# An antibody Fv against the protease inhibitor EPIC2B

The starting design is an antibody Fv that sits against strands and loops of EPIC2B, a cystatin-like cysteine protease inhibitor from Peronosporaceae. All structures and binding effects here are computed, not measured.

Target: MSFLRPTLALLAVTALVTTSAQLNGYSKKEVTPEDTELLQKAQSNVSAYNSDVTSRICYLKVDSLETQVVSGENYKFHVSGCSVNSDKELGGCANQNCESSKYDIVIYSQSWTNTLKVTSITPAN

Starting design: VH: QVQLVQSGAEVKKPGSSVKVSCKASGYSIIKYDPHWVRQAPGQGLEWIGVIIAVVDDPAYNQKFKGRATITADKSTSTAYMELSSLRSEDTAVYYCARSPSNYGGPPLILDVWGQGTLVTVSS VL: QIQLTQSPSSLSASVGDRVTITCSASSSVSYMYWYQQKPGKAPKAWIYKTSNLDSGVPSRFSGSGSGTDYTLTISSLQPEDFATYYCQQYSDSTWTFGGGTKVEIK

Here is the predicted structure of the unmutated complex.
């Protein structure tokens, strides 16, 4: 039994400065049907893709989800999916037996402006 | 300290363009959407547009489509508004302002305003 | 797009008076927002989501309304309240402002 000093609790209040910085990070989120509907709406629609996003995949499974608060919200979906050669194959994979890899799909949503964009699709481990 | 600092006053000839800057300090423009609002002398407030700086996606009041261009530089936390084909009726104070974001939707108020930039259009 | 009509466009009142400013929308809106502007200065956020006072706004101010009809009320006018007040709404990706109500000393 050694050092019960409340002074560190007062110094921890200075962590209010870090509150806004920690809101910049991604946080784990339980995947809901609304989240998978958002994924399908954005990722299956090439018109939602930013012009610098050139990867084309279909997804087999959503493995997990993280979200980040900005002016709106970023959704990072960790998926198992397959590379495809056509915009018509985006969304859920029609061929369930394709050679799968891990991908991160980032989708930006700002609901009050009806803004929905695929901003990144990158290979993952 | 949160503030928006705008570029200085400008005098322009009809038919020319003006570009006004708005630098955010104390926060990042990916957290709040920059807006542009103008006020002609003795008149009310008129919304020009907004940019979602996170995704570089501007939206405009229909009145200004084709003449106004709103951009943002995330690295410098600076928003810009350019108005082309200037006319005498474009003489106004041009404000930048931000809309806050919150979880579950924003309050949709312009909570912090720049000091304003007077643009005078005359021959 | 929705038009906002403020009434009156100007008013004269004495310190201590109760002042009510109205804002009527051309069709139903979810919320109304209010700004105070003093001459030569930028507008200040004043009331958000119809009835919530922004930080530092005195409690003599209140906002109310729904649908198309909204009000800003000052229960006992003070010298620092002489300003122009603007209402604002958001719908269909558009911010629109009312024409303003100038509150002057009598």

Numbering runs sequentially along each chain, and binder residues are marked heavy or light. CDR-H1 hydrogen bonds to the target around S71, CDR-H2 covers the strand surface around target Y108, and CDR-H3 and CDR-L3 meet at target W112. Each round mutates the working design, the best so far.

## Round 1: heavy L108D

Heavy L108, in CDR-H3, rests against target W112. With aspartate there, the design ranks worse. No reliable pose emerges, but a short, charged side chain is probably a poor substitute for leucine beside an indole ring.

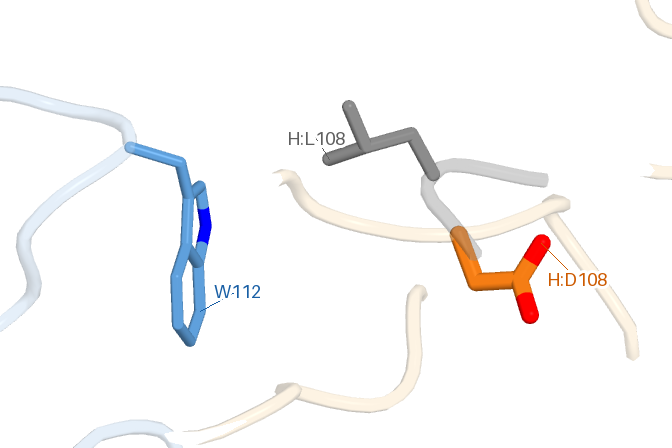
Heavy L108D is overlaid on the earlier pose near target W112, with the old side chain gray, the new one orange and target residues blue. Each close-up shows one of several predicted models, with close polar atoms joined by dashes; the text follows the consensus of the predictions, so the two can differ.

## Round 2: heavy V54L

Leucine lengthens heavy V54, a CDR-H2 residue touching target V70 and Y108. Predicted binding is weaker, and the binder's placement is uncertain. Both residues are hydrophobic, so size or branching is the likely problem.

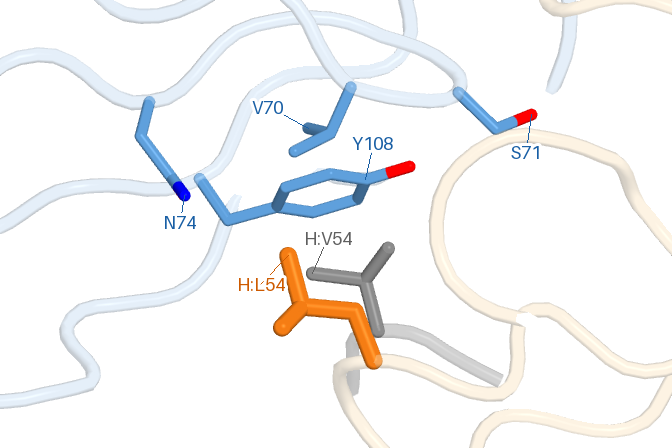
Heavy V54L is overlaid on the earlier pose near target V70, S71, N74 and Y108.

## Round 3: heavy I52T + P106A

Heavy I52 in CDR-H2 contacts target Y108, Q110 and T115, while heavy P106 in CDR-H3 has no lasting contact. Changed to threonine and alanine, they come out behind in the prediction, without a dependable pose. Lost hydrophobic surface or a looser loop could be responsible.

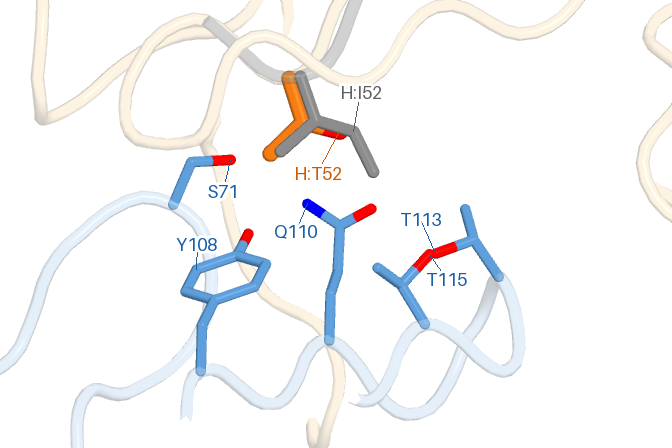
Heavy I52T is superimposed on the earlier pose beside target Y108, Q110 and T115.

## Round 4: heavy D33Y

Tyrosine replaces heavy D33, which hydrogen bonds from CDR-H1 to target S71 and Q110. The calculation disfavors the mutation and leaves its contacts unresolved. A bulky ring probably cannot reproduce the small carboxylate's bonding geometry.

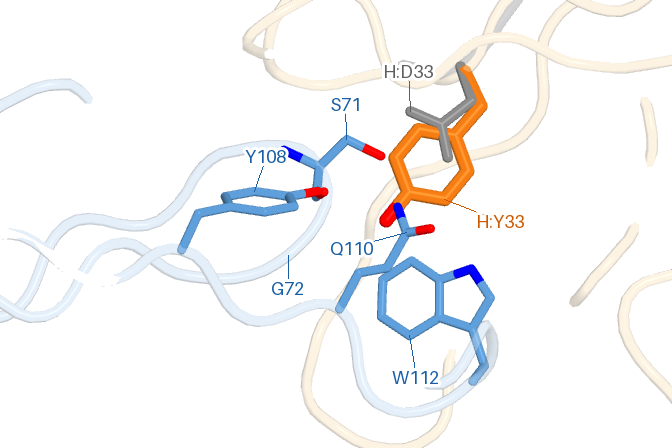
Heavy D33Y is overlaid on the earlier pose near target S71, Q110 and W112.

## Round 5: heavy I52D + V54M

Heavy I52 and V54, which share target Y108, become aspartate and methionine. The pair ranks worse and cannot be placed reliably. Charge on a largely nonpolar patch may be costly, as may a longer side chain at heavy 54.

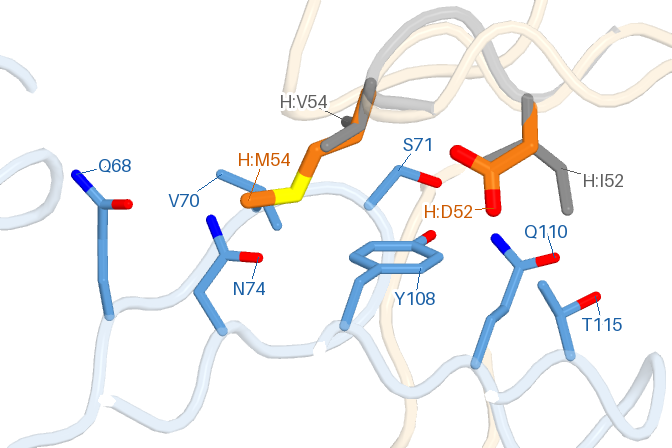
Heavy I52D + V54M is laid onto the earlier pose near target V70, Y108, Q110 and T115.

## Round 6: heavy D33E + light Y90Q

Glutamate extends heavy D33, the partner of target S71 and Q110. Glutamine replaces light Y90 in CDR-L3, which lies against target W112 and hydrogen bonds to its backbone. Predicted binding weakens, with no clear pose. The longer acid may overshoot its partners, though the two effects cannot be separated.

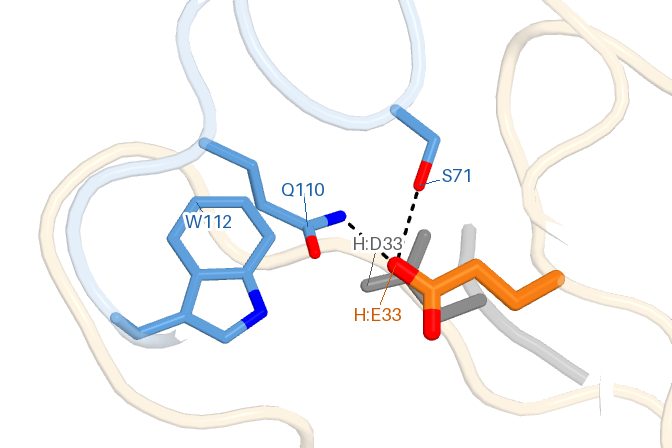
Heavy D33E appears with target S71, Q110 and W112.

## Round 7: heavy D57F

Heavy D57 in CDR-H2 lies against target K117. Phenylalanine here is disfavored by the calculation. Its contacts are uncertain, but removing an acid beside a lysine plausibly sacrifices electrostatic attraction.

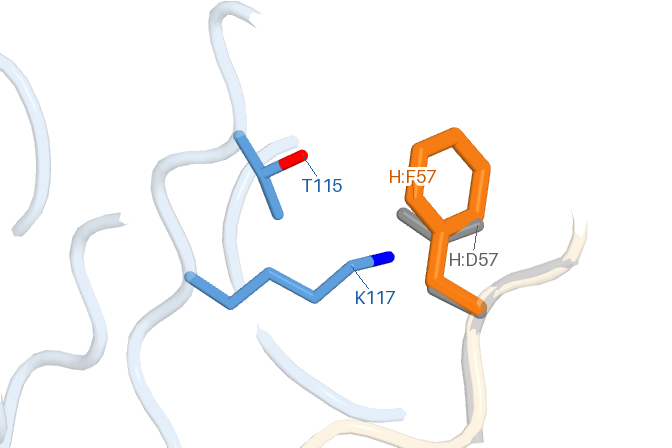
Heavy D57F is overlaid on the earlier pose beside target T115 and K117.

## Round 8: heavy G105L + light Y90H

Leucine replaces heavy G105, a CDR-H3 residue without a regular target partner, and histidine replaces light Y90 beside target W112. The variant ranks worse and has no trustworthy pose, so the start remains the working design. The loop may need glycine's flexibility, or histidine may fit poorly.

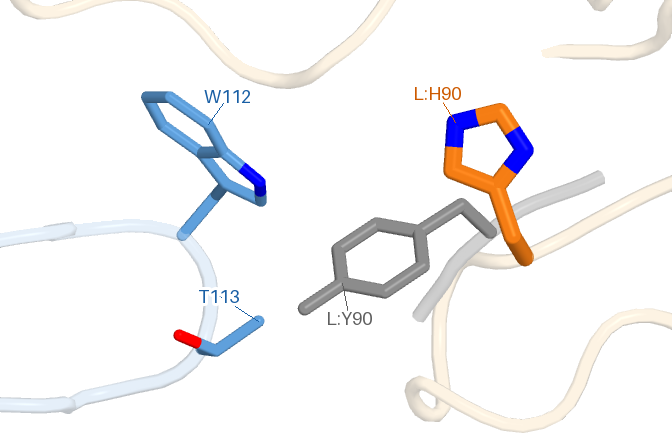
Light Y90H appears with target W112 and T113.

## Round 9: heavy K31M + Y103R

Heavy K31 in CDR-H1 hydrogen bonds to target N24 and the backbone of target V69, while heavy Y103 in CDR-H3 touches target L23 and V69. With methionine and arginine in their places, predicted binding is far stronger, and both enter the working design.

Heavy M31 now lies against target V70, and heavy R103 has no persistent contact. Methionine may suit this valine-rich stretch better than charged lysine does, but neither mutation is tested alone.

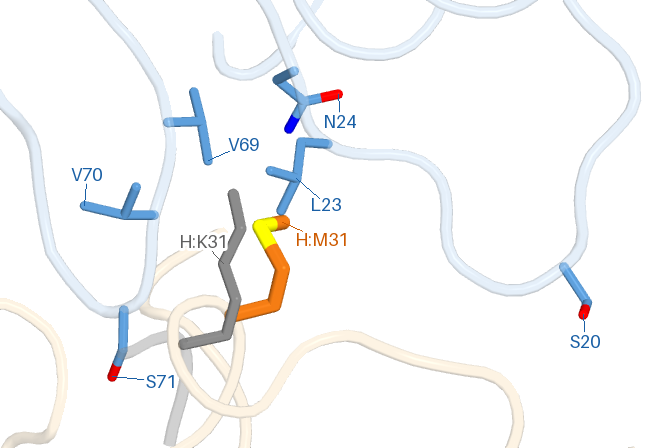
Heavy K31M appears with target L23, N24, V69 and V70.

## Round 10: heavy G104R

Heavy G104 in CDR-H3 makes no consistent target contact. Arginine here comes out behind in the prediction and is dropped. It finds no steady partner either, so contacts do not explain the result.

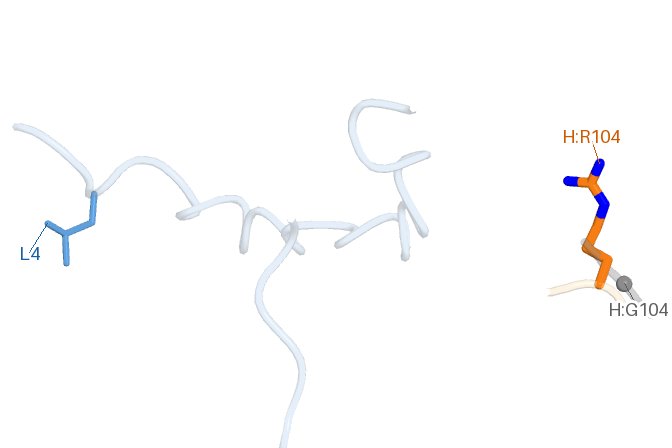
Heavy G104R is shown with target L4.

## Round 11: light Y90R + S93T

In CDR-L3, arginine replaces light Y90 at target W112, and threonine replaces light S93, which grazes target T113. The ranking is about the same, and the working design stays as it is. Light R90 only brushes target W112, without the hydrogen bond, and light T93 has no lasting contact. The tyrosine's interactions therefore seem dispensable, unless the new residues compensate.

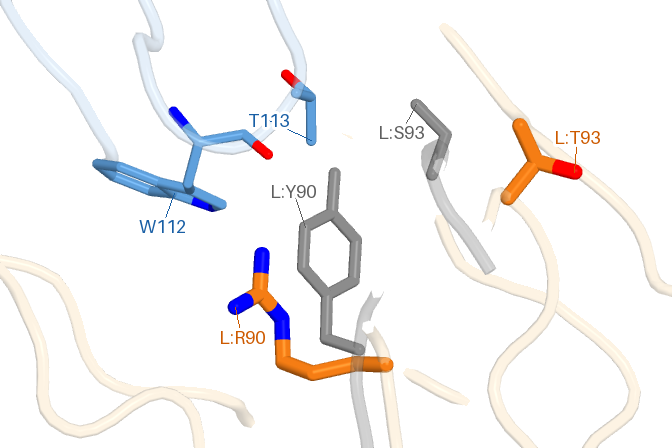
Light Y90R + S93T is shown with target W112 and T113.

## Round 12: heavy N102E + G104Q

In CDR-H3, heavy N102, which skims target W112, becomes glutamate, and the unengaged heavy G104 becomes glutamine. The calculation favors the pair, and both are carried forward.

Heavy E102 settles against target W112, and heavy Q104 grazes target V69. Heavy S101 gains contact with target W112, while heavy I52 loses target Q110. Light Y90 trades its hydrogen bond for contact with target T113. Closer packing around the tryptophan may explain the gain, though either mutation could contribute.

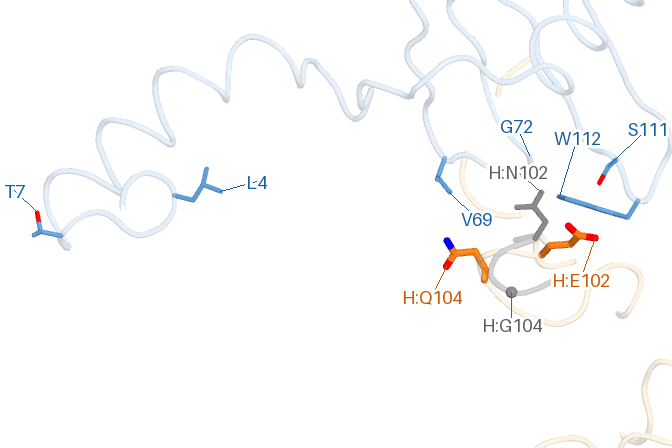
Heavy N102E + G104Q appears with target V69, G72, S111 and W112.

## Round 13: heavy V55S + E102L

Serine replaces heavy V55, which meets target Y108 and K117 from CDR-H2, and leucine replaces heavy E102 at target W112. The variant ranks far worse and is set aside. No convincing pose is found. Serine may give up useful nonpolar contact, or heavy 102 may need a polar tip.

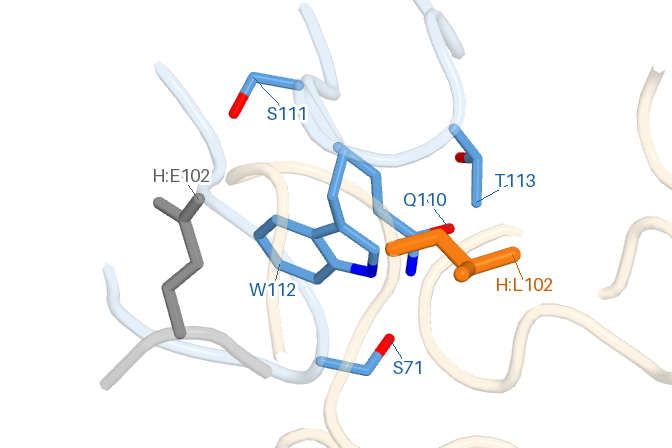
Heavy E102L is overlaid on the earlier pose near target S71, Q110 and W112.

## Round 14: heavy S101G

Glycine removes the side chain of heavy S101, which contacts target S71 and W112 from CDR-H3. Predicted binding is stronger, and the mutation joins the working design. Heavy G101 only brushes those residues, so added contact here is not the explanation. Glycine may relieve crowding or permit a more comfortable backbone turn.

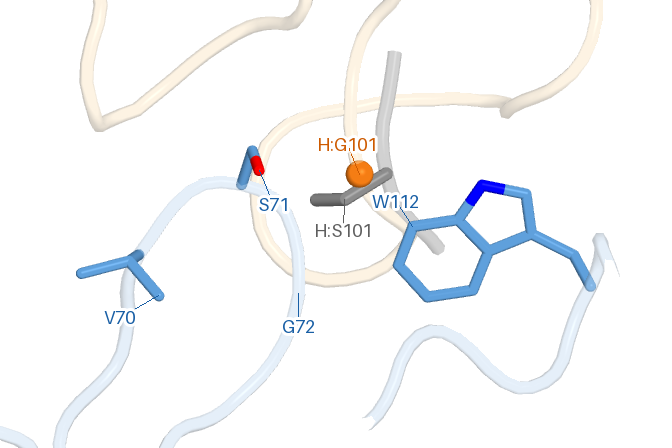
Heavy S101G is shown with target V70, S71, G72 and W112.

## Round 15: heavy P100L + G101P

In CDR-H3, heavy P100 lightly touches target W112, and heavy G101 skims target S71 and W112. Changed to leucine and proline, they come out far behind in the prediction and are not kept.

Heavy L100 has no stable contact, heavy P101 keeps the glancing ones, and the pose shifts. Heavy I52 regains target Q110, heavy V55 moves from target T119 to K117, and light Y90 exchanges target T113 for its earlier hydrogen bond. Moving the rigid proline along by one position probably reshapes the loop unfavorably.

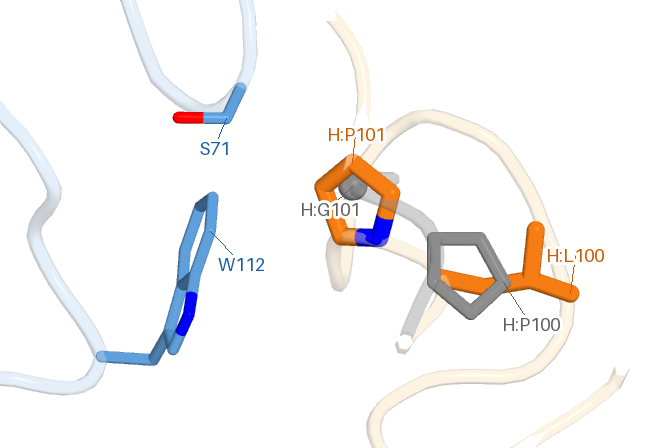
Heavy P100L + G101P appears with target S71 and W112, the old binder laid onto the new pose.

## The final design: heavy K31M + S101G + N102E + Y103R + G104Q

The working design from round 14 is the best overall. It ranks far better than the start, and its interface is predicted with confidence.

Final design: VH: QVQLVQSGAEVKKPGSSVKVSCKASGYSIIMYDPHWVRQAPGQGLEWIGVIIAVVDDPAYNQKFKGRATITADKSTSTAYMELSSLRSEDTAVYYCARSPGERQGPPLILDVWGQGTLVTVSS VL: QIQLTQSPSSLSASVGDRVTITCSASSSVSYMYWYQQKPGKAPKAWIYKTSNLDSGVPSRFSGSGSGTDYTLTISSLQPEDFATYYCQQYSDSTWTFGGGTKVEIK

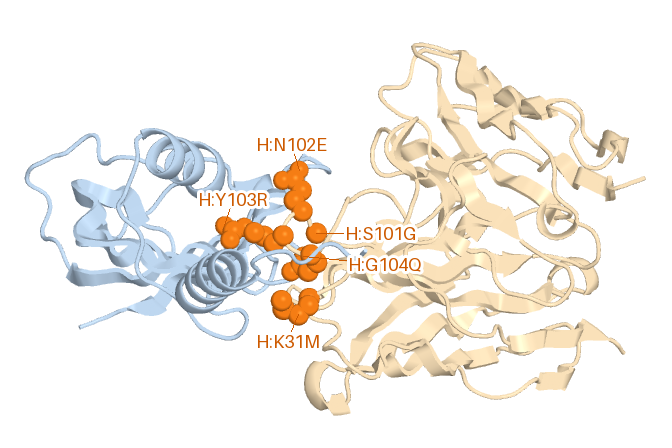
The final complex shows the target in pale blue and the binder in pale orange, with side chains that differ from the start as orange spheres.

## What EPIC2B wants from a binder

The predictions favor nonpolar cover over target V69, V70 and Y108. Heavy M31 lies across both valines, and the branched heavy I52, V54 and V55 gather around the tyrosine.

Polar partners complete that surface in the final model. Heavy D33 hydrogen bonds to target S71 and Q110, and heavy I30 pairs backbone to backbone with target S71. Salt bridges join heavy D57 to target K117 and heavy R103 to target E73, although the latter is absent when the arginine first appears.

Around target W112, the favored arrangement uses heavy E102, P107 and L108, with a small, flexible glycine at heavy 101. The hydrogen bond from light Y90 appears optional.

The predictions argue against aspartate at heavy 108, aromatic rings at heavy 33 or 57, extra length at heavy 54, and arginine at heavy 104. Polar residues at heavy 52 or 55 and proline at heavy 101 also look unfavorable, though that evidence comes only from paired mutations.